User: The target is acetyl-CoA carboxylase biotin carboxyl carrier protein from Hyphomicrobiales: PCLSRPGRRSRGDGPRSRPGPGAAPERGKTHPGAVPSPMVGTAYLRPSPEAKAFVEVGSRVEVGDKLLLIEAMKTFNEIVAPRAGTVAAIFVEDGQPVEYGEALIVIE

The starting nanobody, numbered sequentially like the target, is: QVQLQESGGGLVQPGGSLRLSCAASGSISSFLILGWYRQPPGKQREWVATINFRDYTRYADSVKGRFAISRDNAKNTVYLQMNDLKPEDTAVYYCNARELGSDSWGQGTQVTVSS

A model of the two together, with the target as the first chain:
């Protein structure tokens, strides 16, 4: 689709920006593609500190693909994609505490 | 699998302090979570404190404010500073290192808090 034109600018306008296609979901809003935490715990985006993250914004995922871990007690709980799509946002960082129901990742 | 060896346990009076050390045979920076657990006499092993690879620390309510977990990646060592010790802190203390698919434990060091 050629509906977007890189580099186009309006002159003399006040602060105005054009949102890109698929504007990133904002934290704290309800999103249909949000994947909520099923538990209180600590989030990790990777299986070990030296490994690449399971996903990043822009990653294409299928049902069942690993998205992140939630550590609770002594157990790492894998959070997997409940649907296919593209990761539009990641709201948590490695080592971040999370609460039950907190939105973790948006898949669109 | 990394080998973990605890030290620094012993007999101490109530109100006293001890510092436990856990020496690792490999890099402790390779694990998501490092921790201390304890097993009081006749009871199940219970969580005491953890530190993750981003240096977030968490503590059991019974030890919060009295114990401090830390690590020294250069020495491959995890520490537990225990202050204001109470008889109920009497236990074998175990060091633990974890990542997805790997869960390593030390052999434990005895801490006894008695008058």
């Amino acid at each position: 689709p050629c509906l977007s034109r890189p580099g186009r600018r309006s002159r003399g306008d006040g602060p105005r920006s054009r949102p890109g296609p698929g504007a990133a979901p904002e934290r704290g809003k309800t999103h249909p593609g949000a994947v909520p935490s099923p538990m209180v715990g600590t989030a990790y985006l990777r299986p070990s500190p030296e490994a690449k993250a399971f996903v990043e914004v822009g990653s294409r995922v299928e049902v069942g693909d690993k998205l992140l871990l939630i550590e609770a007690m002594k157990t790492f709980n894998e959070i997997v994609a409940p649907r296919a799509g593209t990761v539009a946002a990641i709201f948590v960082e490695d080592g971040q505490p999370v609460e039950y129901g907190e939105a973790l990742i948006v898949i669109e | 699998q990394v080998q973990l060896q605890e030290s620094g346990g012993g007999l101490v009076q109530p109100g006293g302090s001890l510092r436990l050390s856990c020496a690792a045979s490999g890099s402790i920076s390779s694990f998501l979570i490092l921790g201390w657990y304890r097993q009081p006499p006749g009871k199940q092993r219970e969580w005491v404190a953890t530190i993750n690879f981003r240096d977030y620390t968490r503590y059991a309510d019974s030890v919060k404010g009295r114990f401090a977990i830390s690590r020294d990646n250069a020495k491959n060592t995890v520490y537990l500073q225990m202050n204001d010790l109470k008889p109920e802190d009497t236990a074998v203390y175990y060091c633990n290192a974890r990542e997805l698919g790997s869960d390593s434990w030390g052999q434990g060091t005895q801490v006894t808090v008695s008058s």

Model: All structures and effects described here come from computer predictions, not measurements.

User: The first candidate swaps the nanobody's L to S at position 32 and R to E at 98. L32 lies against the target's Y44, P47, S48, P49 and F76, while R98 salt-bridges E71 and contacts K74 and F76. Does this improve binding, or is it a liability?

Model: It's a major predicted liability, leaving no reliable binding mode. Shrinking a hydrophobic anchor and reversing a paired charge could each be responsible.

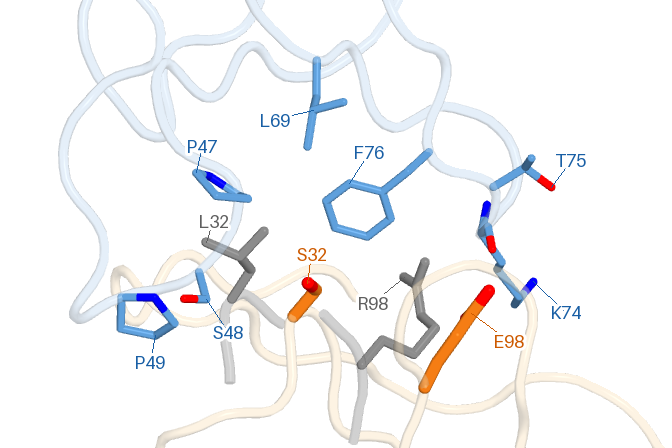
L to S at 32 and R to E at 98 near target P47, K74 and F76, with old side chains gray, new ones orange and target residues blue. Only one of the repeated predictions is pictured each time, with dashes for its possible hydrogen bonds; the text counts only contacts that most of the models share.

User: Take N to Y at position 52, R to H at 54, Y to R at 56 and E to D at 99. On the target, N52 hydrogen-bonds to Y44, R54 pairs with D94, Y56 rests on G95, and E99 grazes P47, S48 and F76. Would this be a step backward?

Model: Yes, predicted binding worsens sharply, and the nanobody finds no settled position. Disturbing several CDR2 contacts together may explain it.

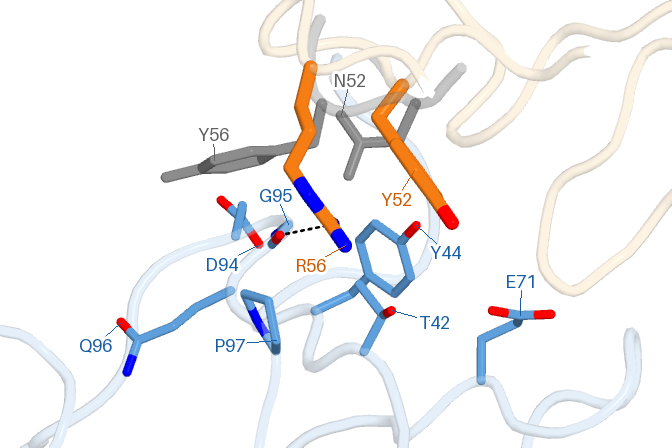
N to Y at 52 and Y to R at 56, with target Y44 and G95.

User: What do S to L at position 29, F to R at 31, L to F at 32 and R to K at 58 do to the complex's strength? S29 and F31 skim target P49, L32 meets the patch around it, and R58 salt-bridges target E71.

Model: They weaken it greatly in the model, and its geometry becomes uncertain. Phenylalanine may crowd the leucine's spot, though any of the swaps could contribute.

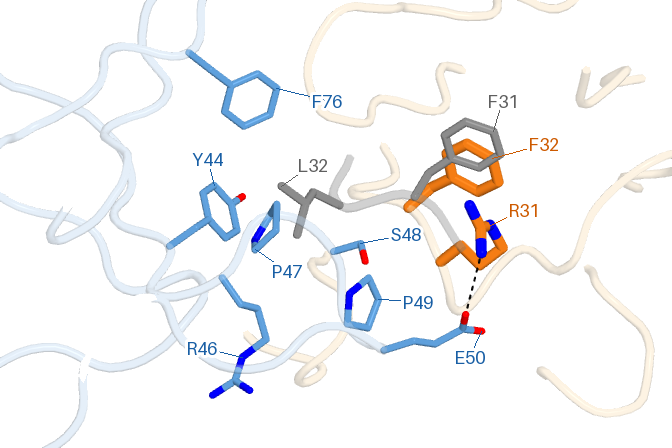
L to F at 32 and F to R at 31, with target Y44, P49 and F76.

User: F53, in CDR2, presses against the target's Y44, P49 and D94. Does F to S at position 53 help binding or hurt it?

Model: It's predicted to hurt badly, with no dependable docking. Serine probably cannot replace the broad nonpolar face that phenylalanine offers those tyrosine and proline rings.

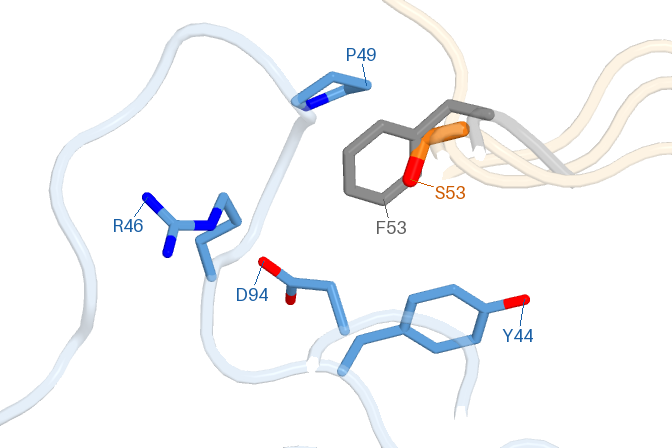
F to S at 53, with target Y44, P49 and D94.

User: Consider S to I at position 30, I to V at 33, R to K at 54 and L to P at 100. On the target, S30 brushes S48 through E50, I33 contacts Y44, E71 and F76, and R54 pairs with D94 close to R46. L100 touches P47 and L69, with a backbone hydrogen bond to P47. Would this be a setback?

Model: No, a predicted step forward, and it becomes the template, the design that further swaps build on. I30 stays peripheral and V33 keeps the target's Y44 and F76. K54 touches D94 without the salt bridge or the like-charge clash with R46, and P100 gives up the hydrogen bond but meets F76. Reduced repulsion or a stiffer CDR3 might help, but the four swaps share the credit.

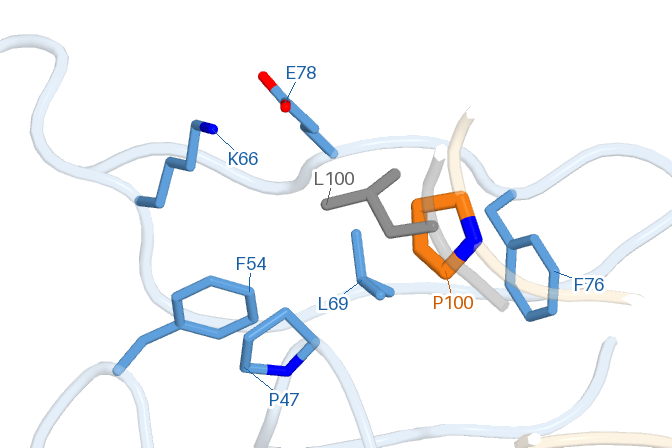
L to P at 100, with target P47, L69 and F76.

User: What about S to T at position 29, which grazes target P49 and E50, with N to M at 52, which hydrogen-bonds to target Y44? How is binding strength affected?

Model: It drops steeply in the prediction, and no convincing complex forms. Methionine cannot reproduce the amide's hydrogen bond, making it the likelier cause.

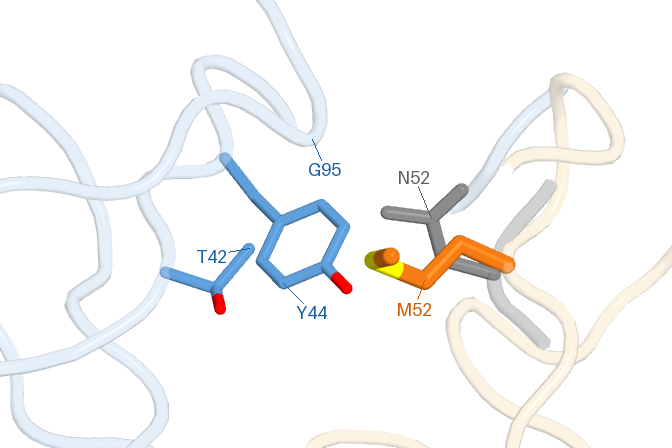
N to M at 52, with target T42, Y44 and G95.

User: Are F to I at position 31, V to P at 33, N to I at 52 and Y to V at 56 an improvement or a liability? V33 and N52 both meet target Y44, V33 also meets F76, and F31 and Y56 lightly touch P49 and G95, respectively.

Model: A severe liability in the model, which cannot place the nanobody with confidence. Losing the amide at 52 is one possible cause, and proline distorting the backbone at 33 is another.

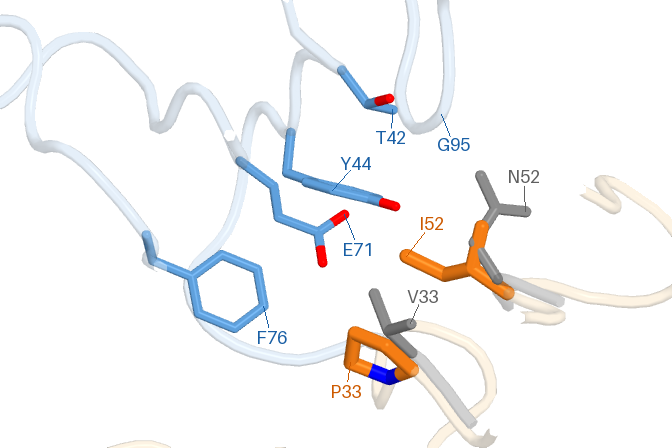
N to I at 52 and V to P at 33, overlaid on the template's pose, with target Y44 and F76.

User: In this template, F53 still covers target Y44, P49 and D94. Would F to S at position 53 be a step backward here?

Model: Yes, predicted binding again worsens greatly, with no clear arrangement. The ring appears necessary in both backgrounds.

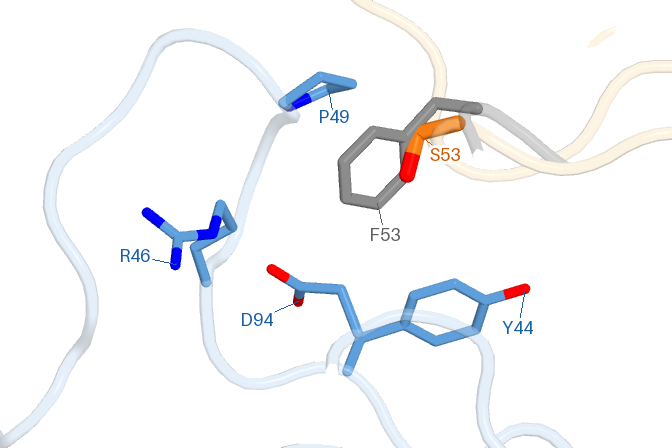
F to S at 53 in the template, with target Y44, P49 and D94.

User: E99, in CDR3, only just reaches target F76. What does E to K at position 99 do to the complex?

Model: It strengthens the modelled complex, so K99 enters the template. The lysine merely brushes target P47 and F76, while the neighboring R98 now leans on F76. With no new salt bridge, the benefit may be indirect, through the loop's shape or charge.

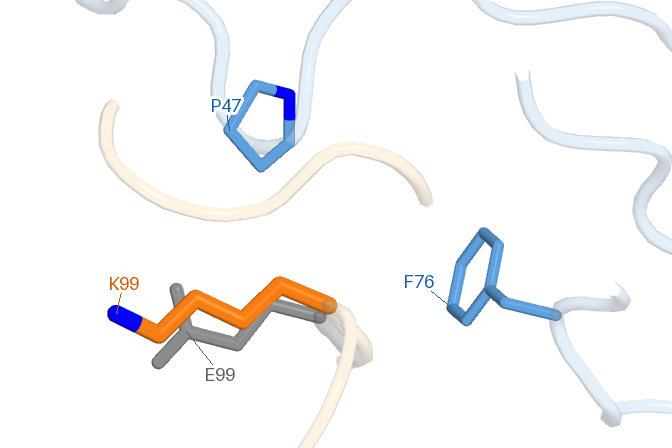
E to K at 99, with target P47 and F76.

User: Does S to A at position 29 with R to N at 98 improve binding or harm it? S29 skims target P49 and E50, and R98 salt-bridges target E71 and lies against K74 and F76.

Model: It improves predicted binding, and both swaps join the template. A29 remains marginal. N98 gives up E71, keeps F76 and hydrogen-bonds to the backbone of target K74. That lysine also gains a hydrogen bond from the nanobody's N96, a salt bridge from D103 and packing from W105, although V33 loses target F76. Removing a long, positive arginine plausibly lets K74 settle in, but that swap isn't tested alone.

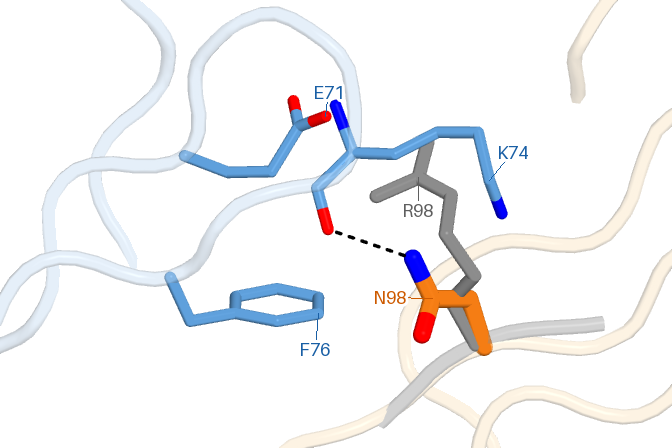
R to N at 98, with target E71, K74 and F76.

User: Take L to I at position 32, N to S at 52, N to F at 98 and P to A at 100. On the target, L32 spans the patch from Y44 to F76, N52 bonds to Y44, N98 bonds to K74, and P100 now contacts P47, L69 and F76. Is this a step backward?

Model: Yes, a large one in the prediction, with no trustworthy fit. Altering two hydrogen-bonding residues and two packing residues together leaves the cause unresolved.

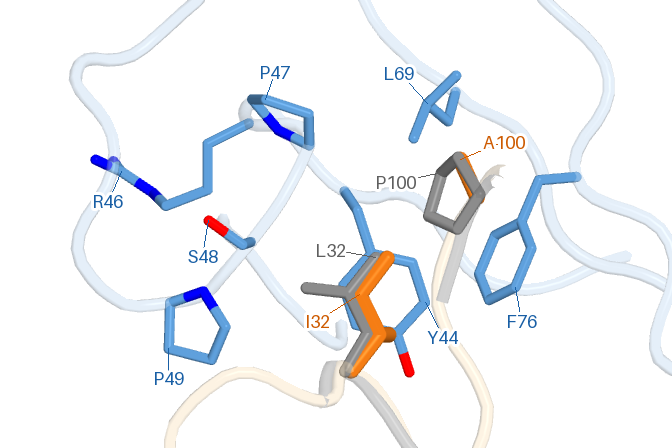
L to I at 32 and P to A at 100, overlaid on the template's pose, with target P47, L69 and F76.

User: P100 sits against target P47, L69 and F76. What does going back, P to L at position 100, do to the complex's strength?

Model: It weakens it in the model, so proline stays. Leucine keeps P47 and L69 and restores the backbone hydrogen bond to P47, but loses F76. Proline's fit against that ring, or its rigidity, seems worth more than the bond.

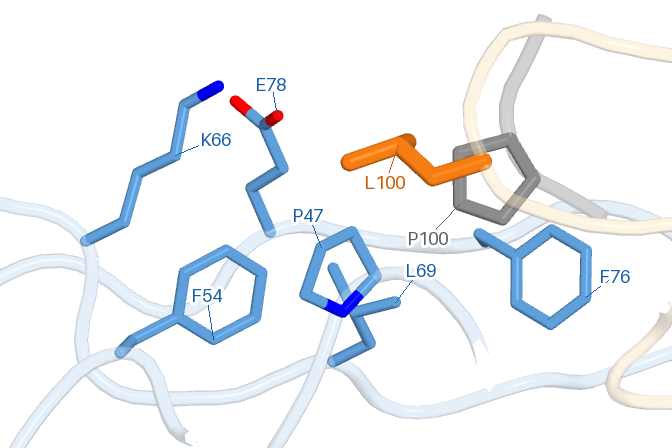
P to L at 100, with target P47, L69 and F76.

User: Is L to T at position 32 with D to L at 103 a gain or a liability? L32 covers the target's aromatic and proline patch, and D103 salt-bridges target K74.

Model: A heavy predicted liability, and the docking becomes unreliable. Threonine offers less nonpolar surface and leucine cannot pair with a charge, so either could matter.

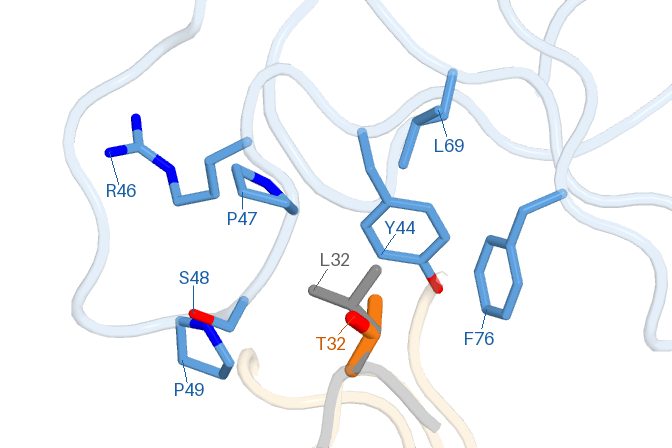
L to T at 32, overlaid on the template's pose, with target Y44, P47 and F76.

User: F31 makes only glancing contact with target P49. Would F to D at position 31 set the binder back?

Model: Yes, predicted binding falls drastically, with no well-defined complex. So slight a contact doesn't explain that. The ring may support CDR1's shape, or a negative charge may be unwelcome there.

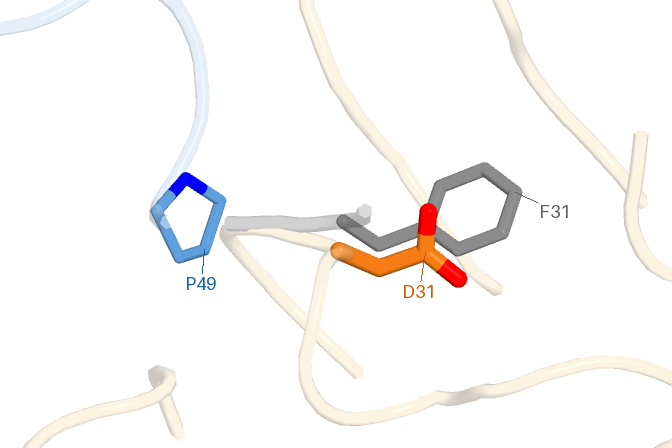
F to D at 31, with target P49.

User: What do N to M at position 52, N to W at 96, N to D at 98 and P to I at 100 do to the complex? On the target, N52 hydrogen-bonds to Y44, N96 and N98 hydrogen-bond to K74, and P100 meets P47, L69 and F76.

Model: They are expected to weaken it greatly, and no credible orientation emerges. Replacing these amides probably disrupts polar contacts at both Y44 and K74.

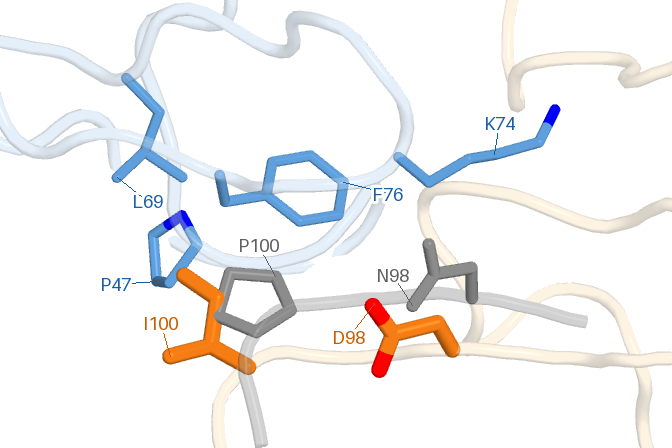
P to I at 100 and N to D at 98, with target L69, K74 and F76.

User: Do F to T at position 31, L to I at 32, N to Y at 52 and Y to K at 56 help or hurt? L32 and N52 both engage target Y44, while F31 and Y56 graze target P49 and G95.

Model: They hurt badly in the prediction, leaving the binding mode undetermined. The swaps at 31, 32 and 52 are all plausible causes.

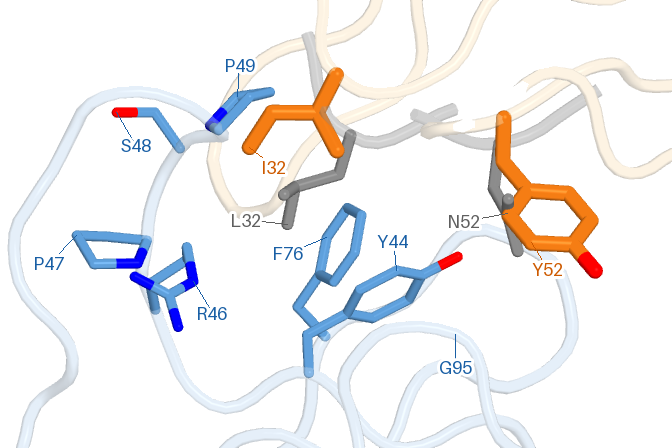
L to I at 32 and N to Y at 52, overlaid on the template's pose, with target Y44, P49 and F76.

User: Would L to G at position 32, on its own, be a step backward? The leucine touches target Y44, P47, S48, P49 and F76.

Model: Yes, modelled binding worsens enormously, without a reliable pose. Glycine likely leaves the patch uncovered and loosens CDR1. Candidates with serine, threonine, isoleucine or phenylalanine here also fare poorly, suggesting that leucine's shape matters, though each carries other swaps.

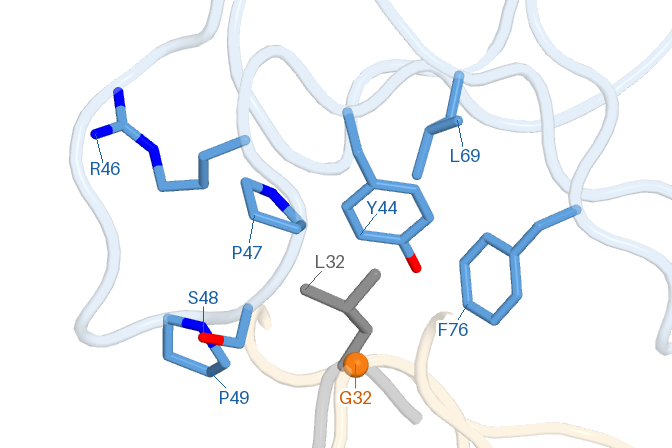
L to G at 32, with target Y44, P47, P49 and F76.

User: What do F to W at position 31 and N to D at 96 do to the complex's strength? F31 brushes target P49, and N96 hydrogen-bonds to target K74.

Model: Nothing notable is predicted, so the template stands. W31 still skims P49, and D96 turns the hydrogen bond into a salt bridge. An aromatic ring at 31 may suffice, and K74, already paired with the nanobody's D103, may gain little from another acid.

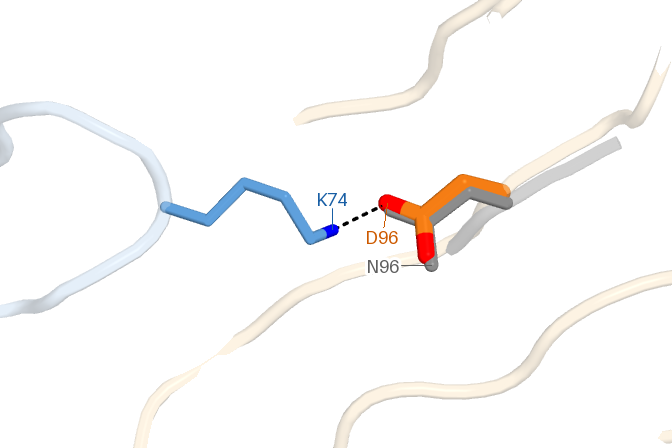
N to D at 96, with target K74.

User: Which design comes out best?

Model: The template carrying A29, I30, V33, K54, N98, K99 and P100 has a confidently modelled interface and is predicted to bind far better than the start: QVQLQESGGGLVQPGGSLRLSCAASGSIAIFLVLGWYRQPPGKQREWVATINFKDYTRYADSVKGRFAISRDNAKNTVYLQMNDLKPEDTAVYYCNANKPGSDSWGQGTQVTVSS

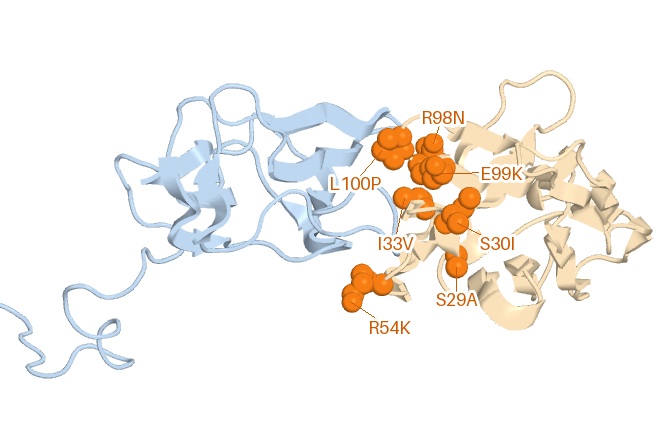
The whole final complex, with the target pale blue, the nanobody pale orange and side chains that differ from the start as orange spheres.

User: What does this target want from a binder?

Model: The predictions favor nonpolar cover for the target's Y44, P47, P49, L69 and F76, supplied by leucine at the nanobody's position 32, phenylalanine at 53 and proline at 100, with V33 alongside. They also appear to favor asparagine at 52 to bond with target Y44, although it is never swapped alone.

Around target K74, the best model has hydrogen-bonding amides at the nanobody's 96 and 98, an acid at 103, and packing from framework Y37 and W105. Lysine is preferred to glutamate at 99, and a ring seems useful at 31.

The predictions argue against stripping the large side chains from 32 or 53, putting aspartate at 31, or trading the proline at 100 for leucine. Adding salt bridges is no sure route to better predicted binding, since two improved candidates give one up and a candidate that adds one merely holds level.